The binder covered a surface of the TATA-box binding protein (TBP) from Candidatus Micrarchaeota made up of a strand, a neighboring helix, and the loop and short strand that end the chain. TBP helps start transcription by recognizing promoter DNA.

Target sequence: MVKAKNPKKVSKSKPVAKESVKERGNSSLDNPKINIQNIVVSADLHATIDLYSLSKDVKAVDYEPEQFPGAIFRVPESKAIILFKNGKMICTGSKTEKEVKEVLDYVSKVVSKFVVSLN

The binder was a nanobody with this starting sequence: QVQLQESGGGLVQAGGSLRLSCAASGNTSNVIVYGWYRQAPGKERELVAGINIGGRAFYADSVKGRFTISRDNAKNTVYLQMNSLKPEDTAVYYCAVRAPIRYGPLEAKDYWGQGTQVTVSS

Computed backbone of the complex, before any changes:
């Protein structure tokens, strides 16, 4: 059993790039290099999900309602979604908006087989 | 963008049957649920039936046992077989698809057809 005690995570990486002494008109000194390491968003399918069946049929899903009411859906490349019965989701581990969209689309398709009502 | 066209509505006597069809076109690759809703005059639109992409159907309590939703993947068409119709089933019936999460608000949203009238006389 995989425990997911900390579903929300904001990672900071990165030492900031070395500043350039000669680029006064360059905003590099005013705009430090930022590398996004983890995007955390919430999303909503507006649907009721059969989390027991999902966790039984999809190996990447952990669901222990006595410990936590949501299911943890692990996605490749160190991404994850926390999914609640009412269709609300928290998406973690993406580094770009495009990755967030791709993960949400992928998980929505997998989860749709376990939709049992619309909210 | 998905486009939906309903057909099959009409006037029928109580106890009769109708079959509604909904042809979906456009980009349907991201549809997660197909649904039928209805709206009677002066009432809120309500879910009648839905079918997920795995083929699992679900129904409003008021129509369970009388209505059957089905989908023909090859024709990209969703059907609602309505049996044992009652006057209270009189409504405009709308086909809808639940698209995946819309990225501005990060919420899934429905696309709607124009609706088809079903009138059940006593």

Residues are numbered sequentially along each chain, not by an antibody scheme. All structures and binding outcomes here were predictions, with no experimental measurement behind them.

In the starting model, the binder's CDR3 loop ran along target residues V41 to H46, while CDR1 and CDR2 met the stretch from target S108 to L118. Each variant was made from, and compared with, the working design, meaning the best one so far. Replacements always refer to the binder.

## Variant 1: I53F

In CDR2, I53 rested against target S112 at the end of the helix. Replacing it with phenylalanine was expected to hurt binding.

The ring reached target K113 as well as S112. In CDR3, P100 gained contact with target S108, while Y103 left target K101. The added bulk may have altered how the binder sat, so that a local gain came with a distant loss.

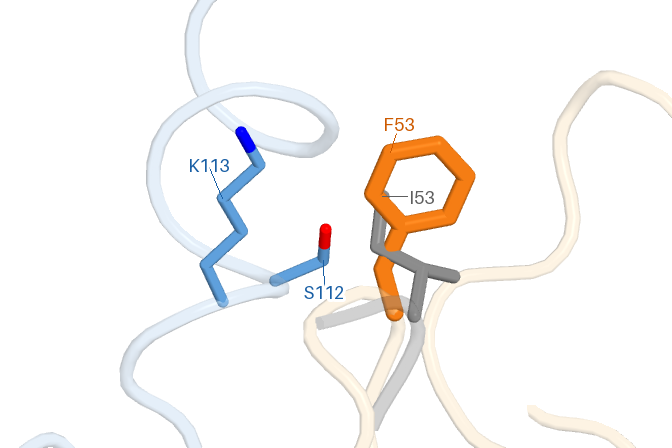
I53F beside target S112 and K113, with the old binder laid onto the new pose; the old side chain is gray, the new one orange and target residues blue. These views use one predicted model apiece and draw its polar contacts as dashes; the text counts only contacts that most of the models share.

## Variant 2: V33Q+L106V

V33 in CDR1 touched target V115 and L118. L106 in CDR3 lay against target V41 and A43 and shared a backbone hydrogen bond with target D44. Predicted affinity was far lower with the two replacements.

The binder could not be placed reliably, leaving no new contacts to interpret. A polar amide at one hydrophobic patch and a shorter side chain at another were both plausible causes.

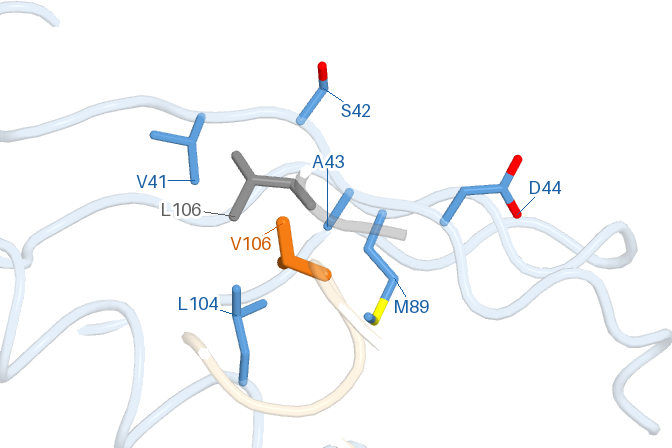
L106V, with the variant laid onto the earlier design's pose, near target V41 to D44, M89 and L104.

## Variant 3: G54E+E107T

G54 in CDR2 only grazed target K113, whereas E107 in CDR3 leaned on target H46 and hydrogen-bonded to it. This pair came out behind in the prediction.

E54 contacted target K113, and T107 kept a hydrogen bond to target H46 while adding one to the D44 backbone. Despite other gains, binder N52 lost its bond to the target V115 backbone, and binder I101 lost target A43 and L45. Those losses may have outweighed the new contacts.

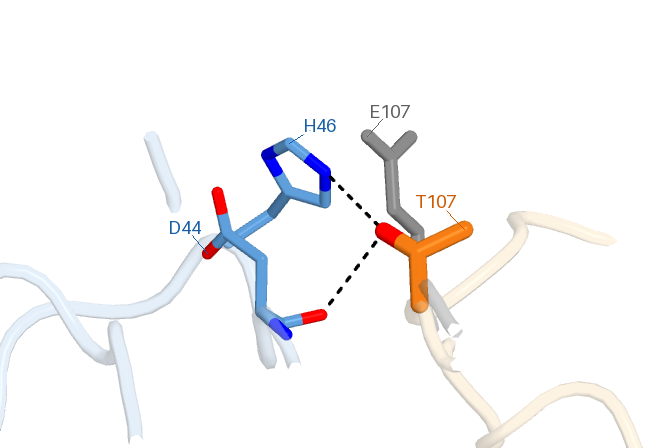
E107T with target D44 and H46.

## Variant 4: V33I+G54Y

These replacements added one carbon to V33, which faced target V115 and L118, and an aromatic side chain to G54, at the fringe of target K113. The combination was computed to be strongly unfavorable.

No dependable arrangement of the complex emerged. Crowding at either site was possible, as was the loss of a backbone shape that glycine adopts easily.

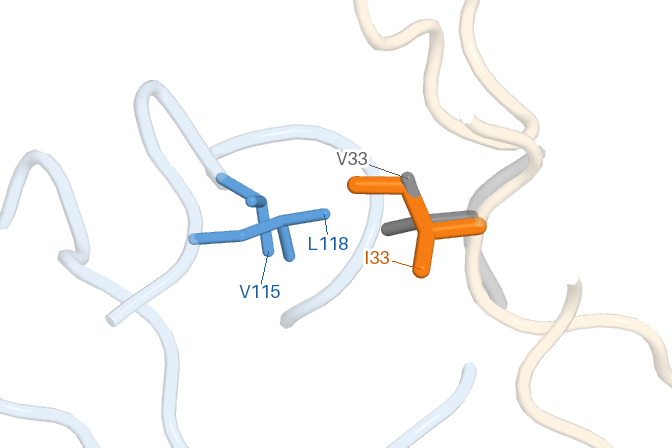
V33I near target V115 and L118, with the variant laid onto the earlier design's pose.

## Variant 5: R56A

R56 in CDR2 formed a salt bridge with target D50 and lay against target V116. Trimming it to alanine was expected to reduce affinity.

A56 made no lasting contact. CDR3 also readjusted, with P100 and L106 gaining helix contacts while I101 lost target A43 and L45 and Y103 lost target K101. As a single replacement, this suggested that arginine's charge and reach were useful here.

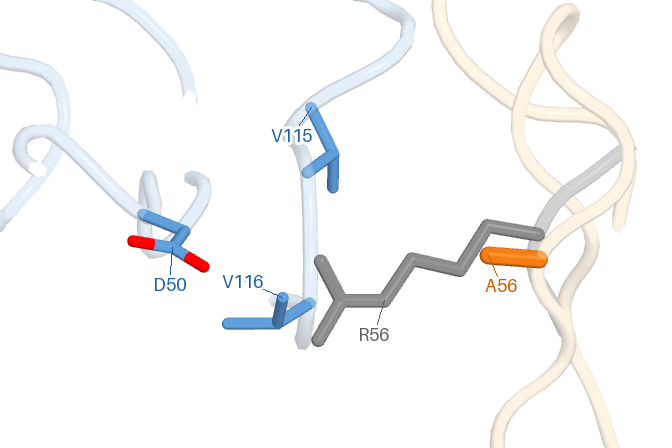
R56A with target D50, V115 and V116.

## Variant 6: K109Y

The binder's K109, in CDR3, had no stable contact with the target. Tyrosine in its place came out ahead in the prediction, and this variant became the working design.

Y109 did not engage the target either, and binder I32 lost its contact with target S108. The contacts did not explain the gain, although an effect on the loop's own shape was conceivable.

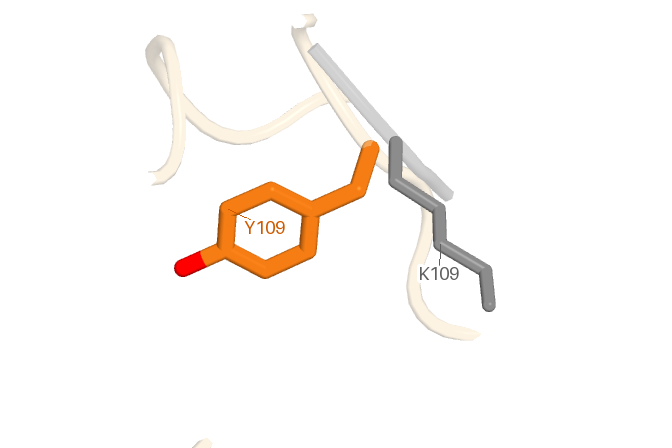
K109Y, with no target residue close enough to be drawn.

## Variant 7: I53L+F58M

In the working design, I53 touched target S112 and K113, and F58, also in CDR2, spread across target V115 to L118. With leucine and methionine at these sites, predicted affinity was lower.

The binder shifted, L53 kept only target S112, and M58 no longer reached target L118. Binder Y103 also lost a hydrogen bond to target E97. A flexible methionine may have covered the terminal strand less well than a flat ring, but its effect could not be separated from that of I53L.

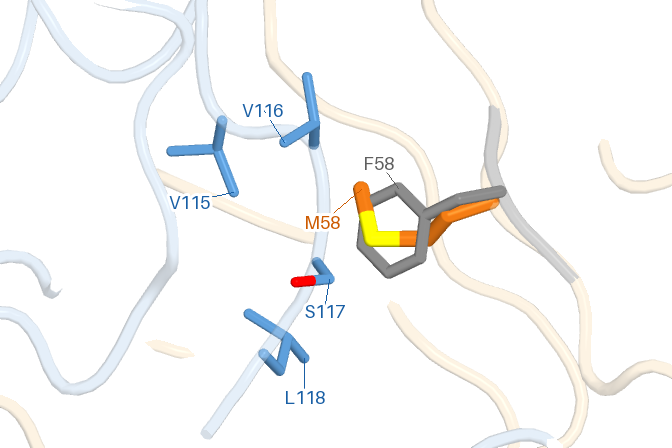
F58M against target V115 to L118, with the old binder laid onto the new pose.

## Variant 8: P100G+G104Y

Both sites lay in CDR3, where P100 brushed target D105 and G104 had no regular partner. Together the replacements were expected to enhance affinity, and both joined K109Y in the working design.

G100 made no persistent contact, while Y104 reached target K14, outside the main site. An aromatic ring can lie favorably along a lysine side chain, and removing proline may have freed the loop to adjust. Either replacement could have supplied the benefit.

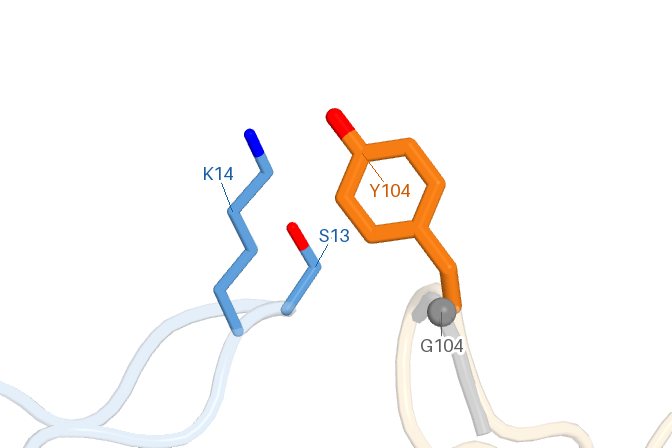
G104Y with target S13 and K14.

## Variant 9: N30Q+F58L

N30 in CDR1 made only glancing contact with target K109, while F58 covered target V115 to L118. The variant came out far behind in the prediction.

Q30 had no steady partner, and L58 retained only target V116. The binder moved and found some new contacts, but its V33 and framework residue L47 both lost target L118. The F58 ring may have organized this hydrophobic cluster, though N30Q could also have contributed.

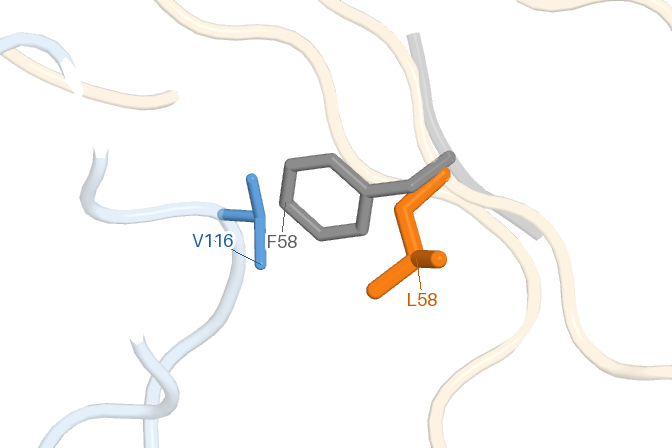
F58L beside target V116, with the old binder laid onto the new pose.

## Variant 10: L106T

L106 held its side chain against target V41 and A43 and its backbone against target D44. Threonine at this position was computed to be unfavorable.

T106 lost these contacts as the binder shifted. Binder I101 gained a hydrogen bond to target S108, but E107 let go of target H46, and A108 lost its backbone bond to target D44. Leucine's longer, nonpolar side chain probably anchored this segment and kept its neighbors aligned with the target strand.

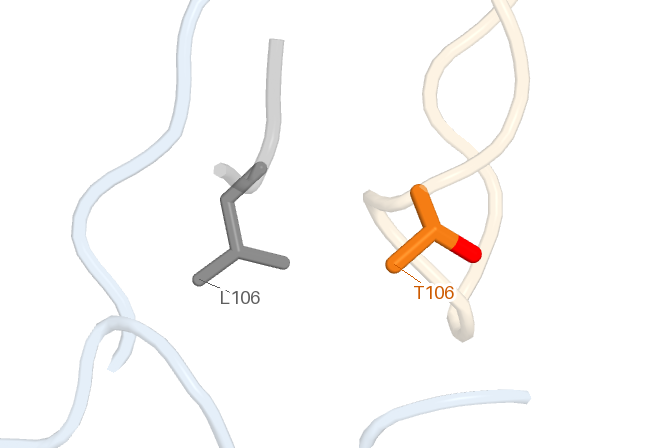
L106T, with the old binder laid onto the new pose and no target residue near enough to be drawn.

## Variant 11: I32T

I32 in CDR1 sat against target S112. Exchanging it for threonine was expected to reduce affinity sharply.

T32 still touched that serine, but the binder changed position, its R98 losing target L118 and its I101 losing target D44. The local contact did not account for so large an effect. Isoleucine's particular size and nonpolar shape may have helped seat the neighboring CDR3.

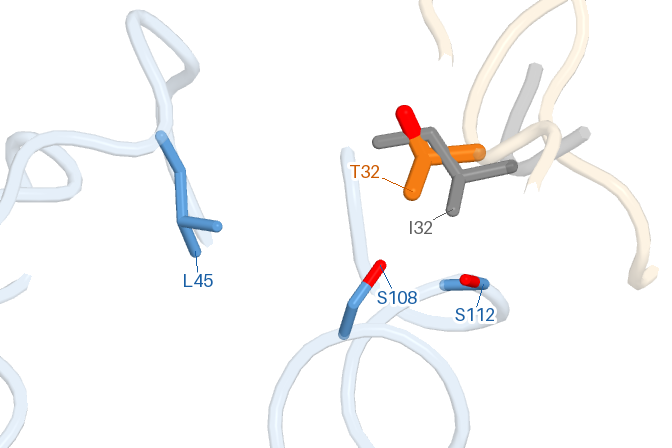
I32T with target L45, S108 and S112.

## Variant 12: N30S+L106N

This pair altered N30, at the edge of target K109, and L106, which met target V41, A43 and D44. Predicted affinity was much lower.

Neither new residue held a contact. In the shifted complex, binder Y109 touched target H46, but binder E107 lost that histidine and I101 lost target D44. The resemblance to L106T suggested that a polar side chain again failed to anchor the loop, although N30S was not tested alone.

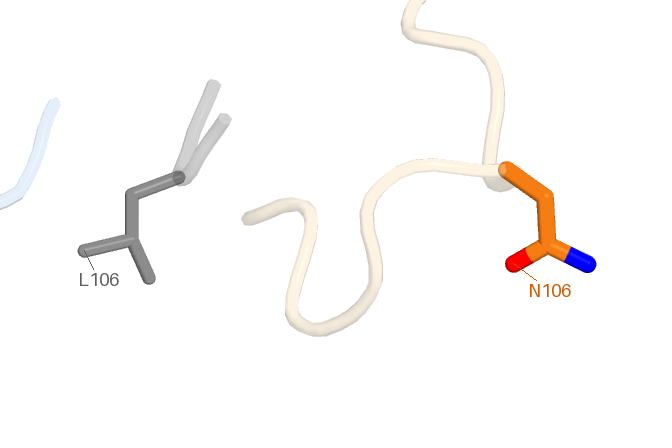
L106N, with the old binder laid onto the new pose and no target residue within drawing distance.

## Variant 13: N52D+F58L

N52 in CDR2 hydrogen-bonded to the backbone of target S112, K113 and V115, and F58 lay along target V115 to L118. Replacing both was expected to hurt binding severely.

The prediction gave no trustworthy placement. Asparagine can donate hydrogen bonds to backbone carbonyls, whereas charged aspartate cannot, which offered one explanation. F58L had also appeared in variant 9, so the cause remained ambiguous.

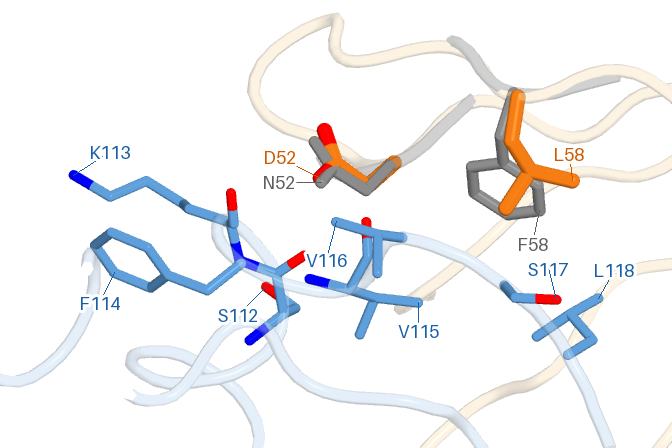
N52D and F58L along target S112 to L118, with the variant laid onto the earlier design's pose.

## Variant 14: N30W+I32F

In CDR1, N30 skimmed target K109 and I32 touched target S112. Aromatic residues at both sites were computed to be highly unfavorable.

W30 met target D105, and F32 contacted target L45, S108, V111, S112 and V115, while the binder as a whole moved. The broader contacts did not explain the result, though fitting the rings may have forced a poorer overall arrangement.

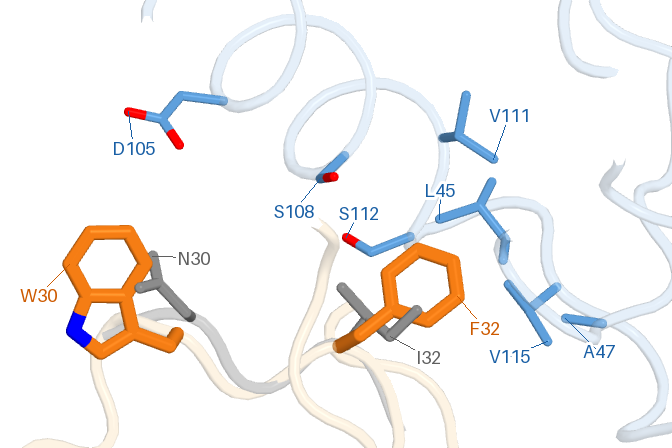
N30W and I32F among target residues including L45, D105, S108 and S112, with the old binder laid onto the new pose.

## Variant 15: I53T+P105G

I53 rested on target S112, and P105 in CDR3 lightly touched target S13. These replacements were expected to help, and both entered the working design.

T53 kept the contact with target S112 and added a hydrogen bond to it. G105 had no stable partner, while binder I101 gained a backbone hydrogen bond to target S108. A small hydroxyl-bearing residue plausibly suited the serine, but extra freedom in CDR3 may have mattered as well.

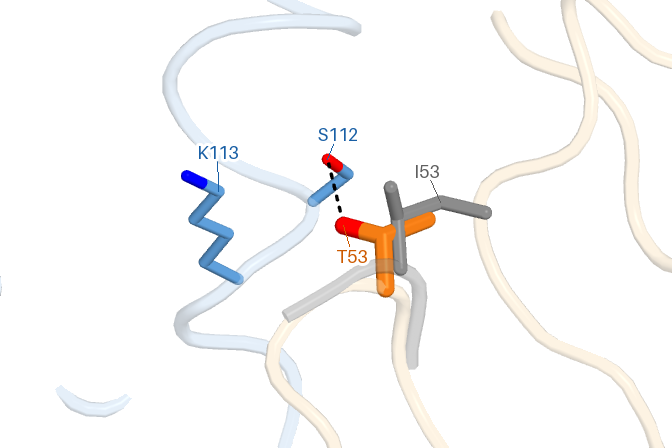
I53T with target S112 and K113.

## Variant 16: A108V

The binder's A108, in CDR3, paired its backbone with target D44 and touched target L45. Valine came out behind in the prediction and was not kept.

V108 still touched target L45 but lost the backbone bond. Binder L106 also lost target A43 and its own bond to D44, and binder E107 lost its hydrogen bond to target H46. The branched side chain probably kept the two backbones from approaching closely.

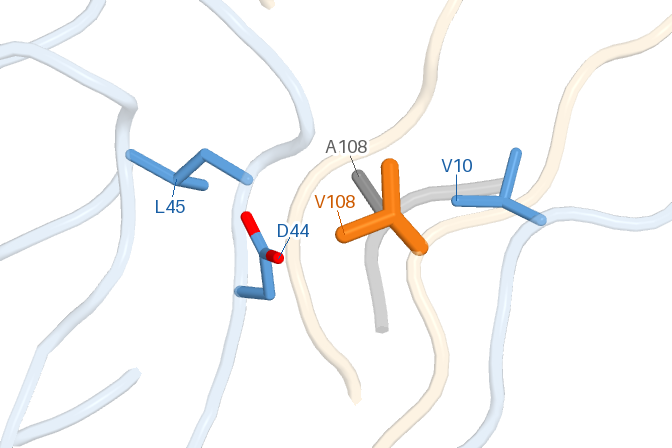
A108V near target V10, D44 and L45, with the old binder laid onto the new pose.

## The final design and what the target wanted

The best design was variant 15, carrying I53T+P100G+G104Y+P105G+K109Y. Its predicted affinity was far higher than that of the starting nanobody, and its interface was modelled with confidence.

Final sequence: QVQLQESGGGLVQAGGSLRLSCAASGNTSNVIVYGWYRQAPGKERELVAGINTGGRAFYADSVKGRFTISRDNAKNTVYLQMNSLKPEDTAVYYCAVRAGIRYYGLEAYDYWGQGTQVTVSS

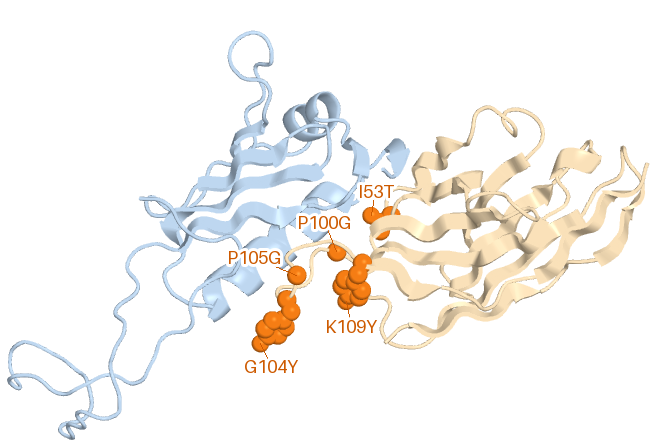
The final complex, with the target pale blue, the binder pale orange and side chains that differ from the start as orange spheres.

Along target V41 to H46, the predictions favored a closely fitted CDR3. Leucine at binder position 106 and a small alanine at 108 supported backbone pairing with target D44. Alongside them, binder I101 supplied nonpolar contact, and R98 and E107 hydrogen-bonded to target H46.

Around the helix end and terminal strand, the predictions favored isoleucine at binder position 32 and arginine at 56, opposite target D50. Paired replacements, which gave weaker evidence, supported keeping the binder's compact V33, hydrogen-bond donor N52 and aromatic F58.

The predicted gains left these anchors intact. They came from tyrosine at binder position 109, glycine at 100 together with tyrosine at 104, and threonine at 53 together with glycine at 105. The predictions argued against polar residues at binder positions 32 and 106, extra bulk at 53 or 108, and removal of the salt bridge, and they often disfavored new contacts that came at the cost of the established fit.